# Nanobody mutations against Oenococcus oeni GroES

The target is GroES from Oenococcus oeni, the co-chaperonin that caps the GroEL folding chamber.

Target sequence: MIKPLGDRIVLSIDQPEEEKVGGILIANNAKEKPVMGSVVAISETSVGDSKAPKSVKVGDKVMFDKYAGSQVTIDGEDYLIVHEKDILGVL

Starting nanobody: QVQLVESGGGSVQAGGSLRLSCAASGTTLSRYTVGWFRQAPGKEREGVAALNNFLRLSYYADSVKGRFTVSLDNAKNTVYLQMNSLKPEDTALYYCAAADNIPGDPLDPSLYDYWGQGTQVTVSA

Predicted structure:
Amino acid sequence: MIKPLGDRIVLSIDQPEEEKVGGILIANNAKEKPVMGSVVAISETSVGDSKAPKSVKVGDKVMFDKYAGSQVTIDGEDYLIVHEKDILGVL
Amino acid sequence: QVQLVESGGGSVQAGGSLRLSCAASGTTLSRYTVGWFRQAPGKEREGVAALNNFLRLSYYADSVKGRFTVSLDNAKNTVYLQMNSLKPEDTALYYCAAADNIPGDPLDPSLYDYWGQGTQVTVSA
Repeated sequence: MIKPLGDRIVLSIDQPEEEKVGGILIANNAKEKPVMGSVVAISETSVGDSKAPKSVKVGDKVMFDKYAGSQVTIDGEDYLIVHEKDILGVL
Repeated sequence: QVQLVESGGGSVQAGGSLRLSCAASGTTLSRYTVGWFRQAPGKEREGVAALNNFLRLSYYADSVKGRFTVSLDNAKNTVYLQMNSLKPEDTALYYCAAADNIPGDPLDPSLYDYWGQGTQVTVSA
């Protein structure tokens, strides 16, 4: 698992149900569906003014800004790294 | 090396439909955001629709919402833009573009790394 630094949080993304028409995947409209993920890692190390997050814990289900984040693939697994400010709410 | 090839452009009467294709080689699009952009003569290139294949989310400009649909065919490594209820103002040269990370608005052309050559769409009254 990647170890985030600063104010970063690693999310696994809850994939929305796919629509398939004749083998063609149809993505969900971003305005019509919340973007949610599960917290899998949280920075424990502040870096300069970027303080380690205190608003979430590993295992939380969160909503996040659909325009935010950096996509990473580690050992064939896909994650999204966001800043704490990009978390909109904890469920 | 990533290469994008558009196809499916043509001429159609207002109210008609066309489907554009953006076929990729050199990578699989499943981890990319693919954007569709258009440029009419005398206008700036504008974002039309985008598909973030990682998040499985689509984005649309207000001018095309409800009329255009973006989709992915993983087997053919191809993204489609289905254009319905076409209007003369949709006439433009249409481009597909791709990037593996978009830090911002997926309809912003400056955020994309790879571009196709474009396919012309002409909608007559």

The site on GroES includes a largely hydrophobic patch (I13, F64, Y79 and L80), a strand and loop from I24 to N29, and the K66 to G69 loop leading into S70 and Q71. Target residues E18 and D78 supply negative charges. Numbering is sequential along each chain and follows no antibody scheme.

All structures here are predicted, and every change in binding is a computational estimate rather than a measurement. Each step mutates the parent sequence, meaning the best design so far, and is compared with it.

## Step 1: S58Y and D100N

Together, S58Y and D100N are expected to reduce affinity. In CDR2, S58 hydrogen bonds with the backbone of target N28 and A30, while D100 in CDR3 only grazes target Q71. The variant has no reliable predicted placement, so its contacts cannot show which mutation is responsible.

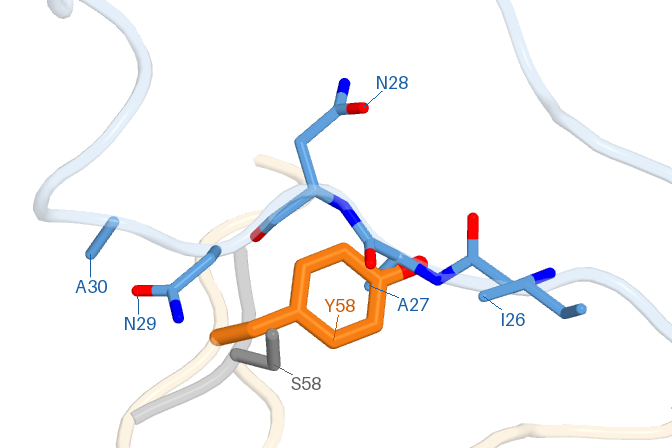
S58Y overlaid on the parent's pose near target I26 to A30, with the old side chain gray, the new one orange and target residues blue. In every panel, a dashed line is a polar contact in that particular model; some don't hold up in repeat predictions, and the text doesn't count them.

## Step 2: L57I and N101E

Lower affinity is expected from L57I with N101E. The parent's L57, in CDR2, rests against target A30 and V35, and its N101, in CDR3, lightly touches target G69 to Q71. Isoleucine branches closer to the backbone and glutamate adds length and charge. Either might fit poorly, but the new binding mode is uncertain.

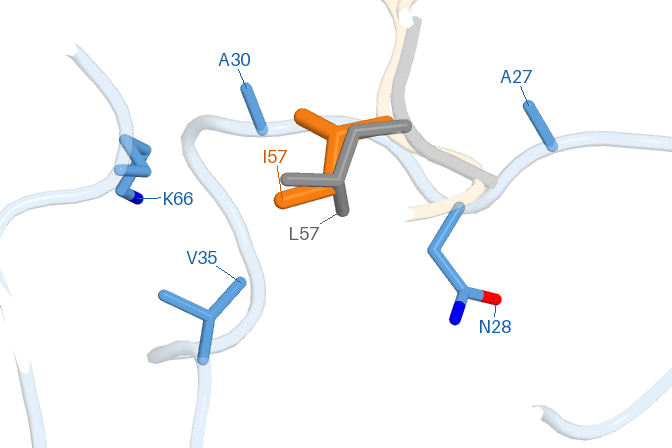
L57I beside target A27, N28, A30, V35 and K66.

## Step 3: R31K

R31K is expected to leave affinity about the same. In CDR1, arginine forms a salt bridge with target D78 and a hydrogen bond to target T73. Lysine keeps the bridge and bonds to the backbone of target Q71 instead, apparently an even trade. The parent sequence keeps R31.

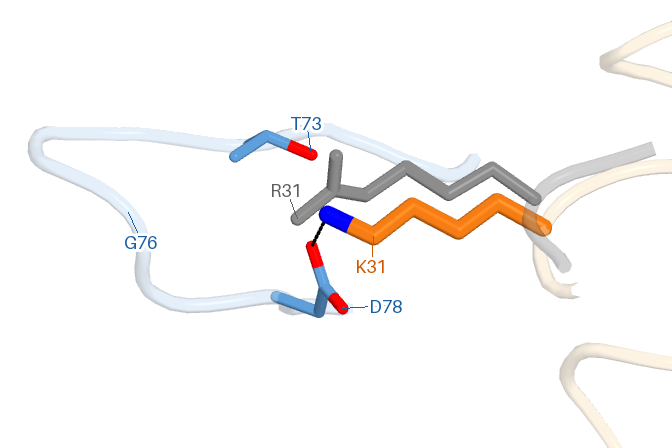
R31K near target T73, G76 and D78.

## Step 4: F54Y, L55D and N101T

The combination of F54Y, L55D and N101T is expected to reduce affinity. In CDR2, F54 nestles among target I13, Q71, D78, Y79 and L80, and L55 also meets target I13. Burying a hydroxyl and a carboxylate here is plausibly costly, although no dependable complex emerges and the CDR3 threonine may contribute.

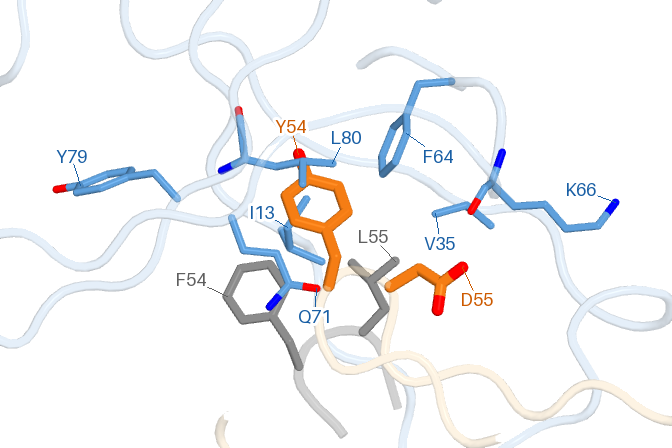
F54Y and L55D superimposed on the parent's pose, near target I13, F64, Y79 and L80.

## Step 5: L57H and N101H

Introducing L57H and N101H is expected to lower affinity. A polar ring replaces the leucine against target A30 and V35, and another replaces the small amide near target Q71. The first may suit its nonpolar neighbours poorly, but the variant cannot be placed with confidence.

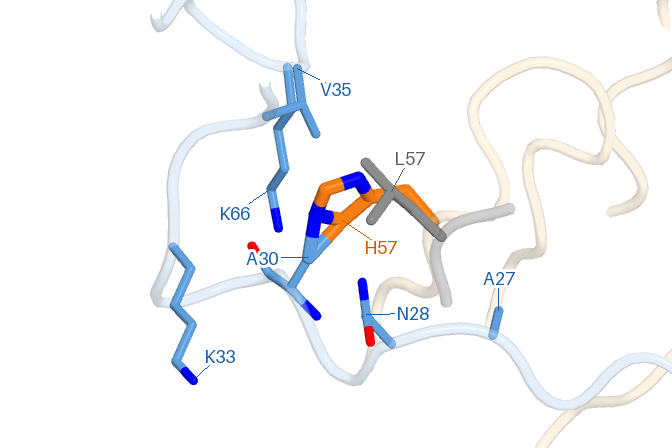
L57H with target A30, K33, V35 and K66.

## Step 6: R56S and N101D

Affinity is expected to fall with R56S and N101D. In CDR2, R56 lies against target E18 and forms a salt bridge with it, which a short, neutral serine cannot do. That is a plausible cause, though the new geometry is unresolved and the effect of N101D cannot be separated.

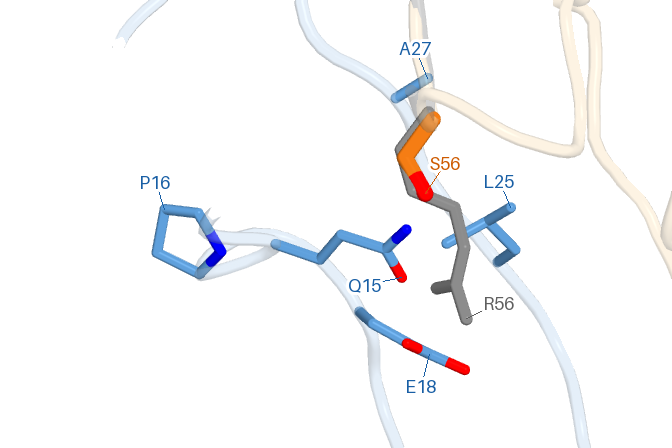
R56S near target Q15, P16, E18 and L25.

## Step 7: N52R and N101D

N52R with N101D is expected to enhance affinity greatly. Both asparagines make only glancing contact in the parent. Now R52 in CDR2 hydrogen bonds to the backbone of target K66, A68 and G69, a role that suits arginine's reach and multiple donors. D101 lies against target Q71 and pairs with its backbone.

Elsewhere, binder Y59 gains a hydrogen bond to the backbone of target K66, and binder P103 settles on target A68 and G69. The two mutations appear to secure this target loop and share the credit. Both enter the parent sequence.

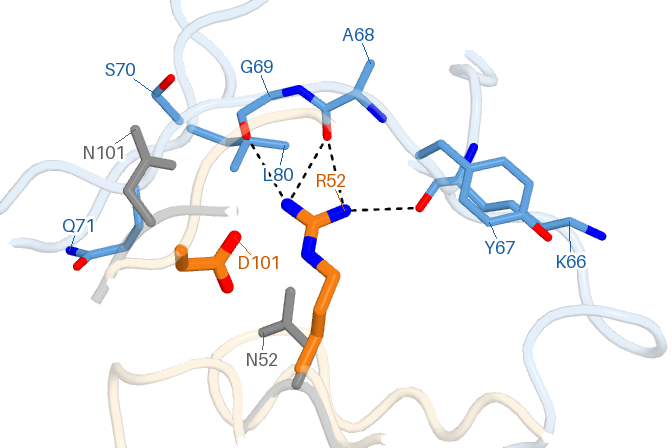
N52R and N101D along target K66 to Q71.

## Step 8: L51I, F54W and Y59F

The CDR2 mutations L51I, F54W and Y59F are expected to reduce affinity. I51 sits more closely on target A27. W54 keeps the phenylalanine's packing partners but loses the backbone hydrogen bond to target Q15, and F59 loses the bond to target K66. Binder S58 also gives up its backbone pairing with target A30, and binder D62 its salt bridge with target K31, suggesting a broader shift of the loop.

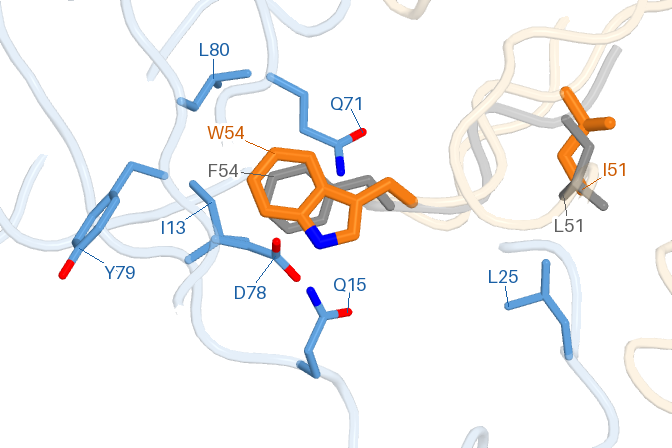
F54W and L51I with target I13, Q15, L25, Y79 and L80.

## Step 9: D101N and S110E

Reverting with D101N while adding S110E is expected to weaken binding. N101 touches target S70 and bonds to the backbone of target Q71, but the pairing between the two main chains disappears, as does binder P103's packing on target A68 to S70. Position 110 in CDR3 has no lasting target contact either way. This suggests that aspartate helps seat CDR3, although an indirect effect of S110E remains possible.

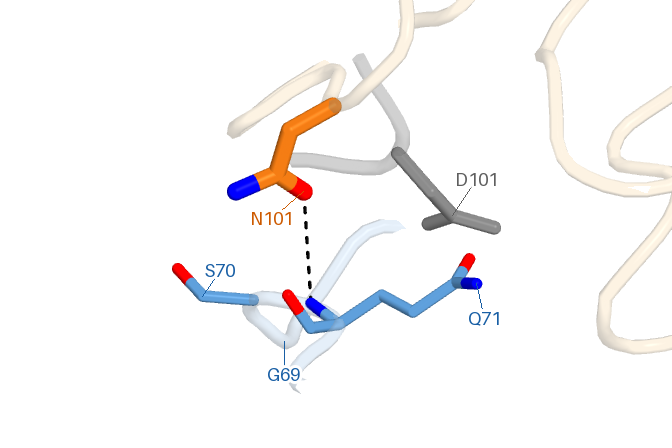
D101N beside target G69, S70 and Q71.

## Step 10: L51N, L57S and G104D

A large drop in affinity is expected from L51N, L57S and G104D. In the parent, L51 skims target A27, L57 covers target N28, A30 and V35, and G104 in CDR3 pairs with the backbone of target Y67. Losing nonpolar surface or glycine's flexibility could each matter, and there is no trustworthy pose to distinguish them.

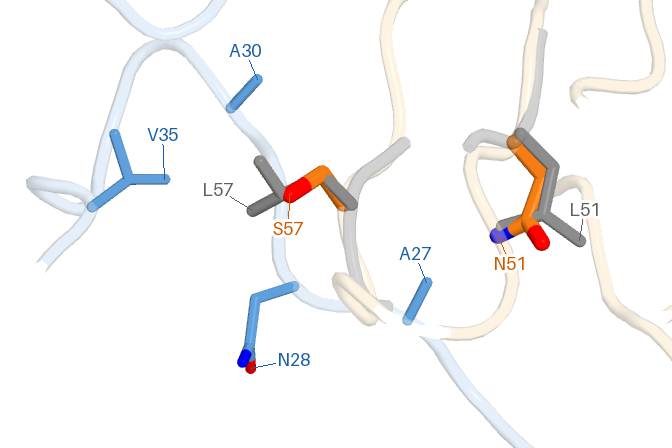
L57S and L51N overlaid on the parent's pose near target A27, N28, A30 and V35.

## Step 11: R56N and Y59I

R56N and Y59I are expected to reduce affinity sharply. R56 stretches along target Q15, P16 and E18, with a salt bridge to the last, while Y59 leans on target A30 and Y67. The variant's placement is uncertain, but it lacks both the positive charge and the aromatic ring that seem to suit these surfaces.

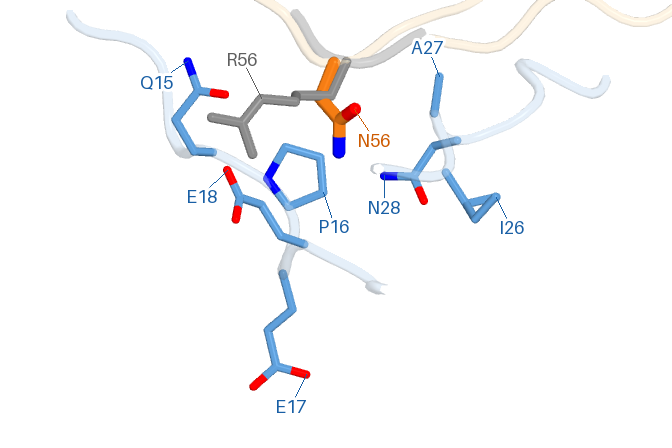
R56N near target Q15, P16, E18 and N28.

## Step 12: L55V and I102V

Shortening two side chains through L55V and I102V is expected to reduce affinity. L55 reaches target I13 and F64, whereas valine reaches only I13 and probably leaves the patch underfilled. Position 102 in CDR3 brushes target G69 and S70 with either residue, though its neighbour P103 loses contact with target A68.

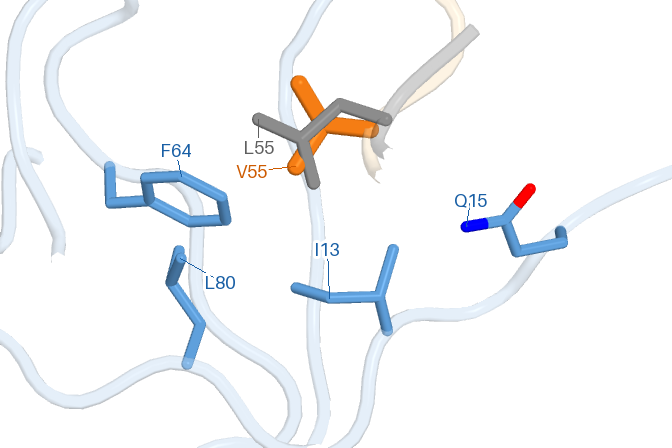
L55V with target I13, Q15, F64 and L80.

## Step 13: F54H

F54H alone is expected to cause a large loss of affinity. Histidine offers a smaller, more polar ring where phenylalanine meets target I13, Y79 and L80, and no convincing complex is predicted. The likely reason is that this patch needs a broad hydrophobic face.

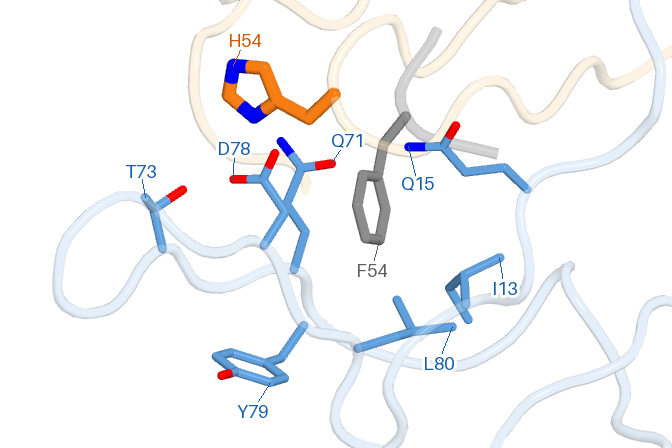
F54H among target I13, Q71, D78, Y79 and L80.

## Step 14: Y59F

On its own, Y59F is expected to enhance affinity. The ring loses its hydrogen bond to the backbone of target K66 but now packs against that residue, while staying on target A30 and Y67. Perhaps the hydroxyl's bond does not repay the cost of shedding water. F59 joins the parent sequence, and the loss in step 8 now points toward L51I, F54W or their combination.

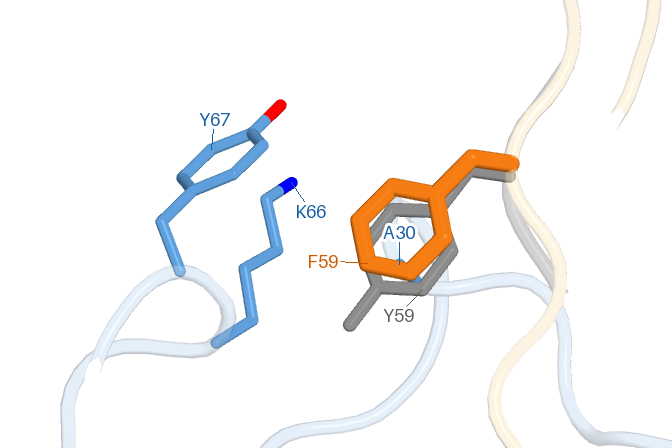
Y59F beside target A30, K66 and Y67.

## Step 15: R31H, V34M and S58W

Higher affinity is expected from R31H, V34M and S58W. H31 trades the salt bridge with target D78 for a hydrogen bond and adds packing on target Q71. W58 gives up serine's bonds to target N28 and A30 and spreads over the nonpolar target residues L25, I26 and A27. Position 34 in CDR1 makes no steady target contact before or after.

Binder L55, R56 and L57 gain contacts with target L80, L25 and K66 respectively, while R56 releases target Q15 and N28. Added hydrophobic burial may outweigh the lost polar bonds, but no single mutation is isolated. All three are carried forward.

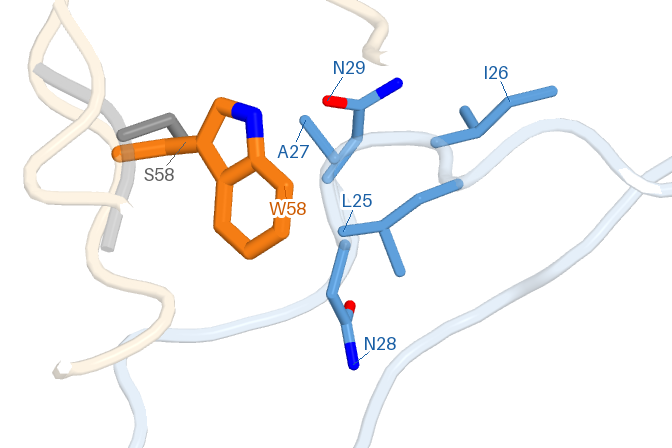
S58W along target L25 to N29.

## Step 16: R52D, R56W and F59K

R52D, R56W and F59K are expected to reduce affinity greatly. Aspartate cannot donate arginine's hydrogen bonds to the target's K66 to G69 loop, tryptophan cannot form the salt bridge with target E18, and lysine replaces a ring beside the positively charged target K66. Any could contribute, as the variant has no reliable placement.

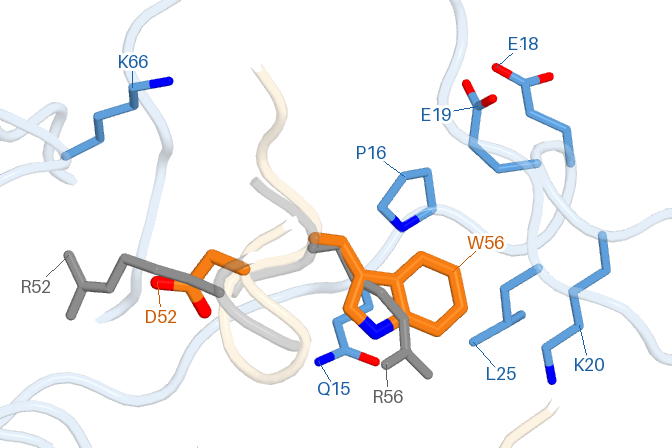
R56W and R52D with target E18, L25 and K66.

## What GroES wants from a binder

The best design comes from step 15 and carries R31H, V34M, N52R, S58W, Y59F and N101D. Its interface is confidently predicted, and its expected affinity is far above that of the starting nanobody.

Final sequence: QVQLVESGGGSVQAGGSLRLSCAASGTTLSHYTMGWFRQAPGKEREGVAALRNFLRLWFYADSVKGRFTVSLDNAKNTVYLQMNSLKPEDTALYYCAAADDIPGDPLDPSLYDYWGQGTQVTVSA

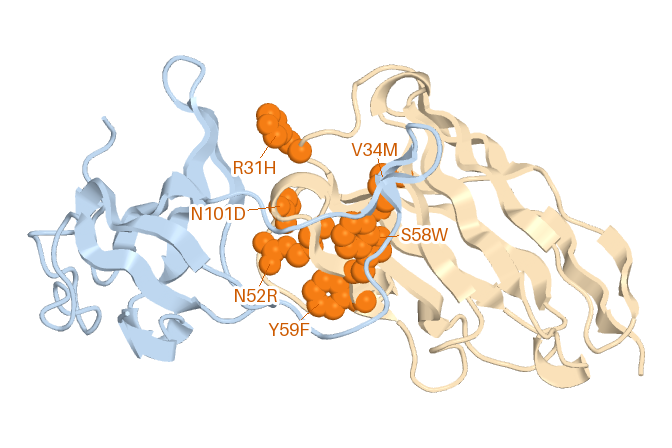
The final complex, with GroES pale blue, the nanobody pale orange and side chains that differ from the start as orange spheres.

The predictions favor a hydrophobic CDR2 core, with phenylalanine at 54 and leucine at 55 on the target patch around I13 and L80, and leucine at 57 against target V35. At binder position 59, beside target K66 and Y67, they prefer phenylalanine to tyrosine. Tryptophan at 58, over target L25 to A27, is favored in combination with binder H31 and M34.

Around this core, they favor binder R52 bonding to the target's K66 to G69 loop together with binder D101 against target Q71, and binder R56 facing target E18. Position 31 accommodates several hydrogen bond donors for target D78. Main-chain pairing completes the interface, joining framework V70 and L72 to target A27 and L25, and CDR3 G104 to target Y67.

The clearest substitution to avoid is histidine at 54. Designs that shrink or add polarity at 55 and 57, or remove the arginines at 52 and 56, are also predicted to bind less well, though that evidence comes from combined mutations.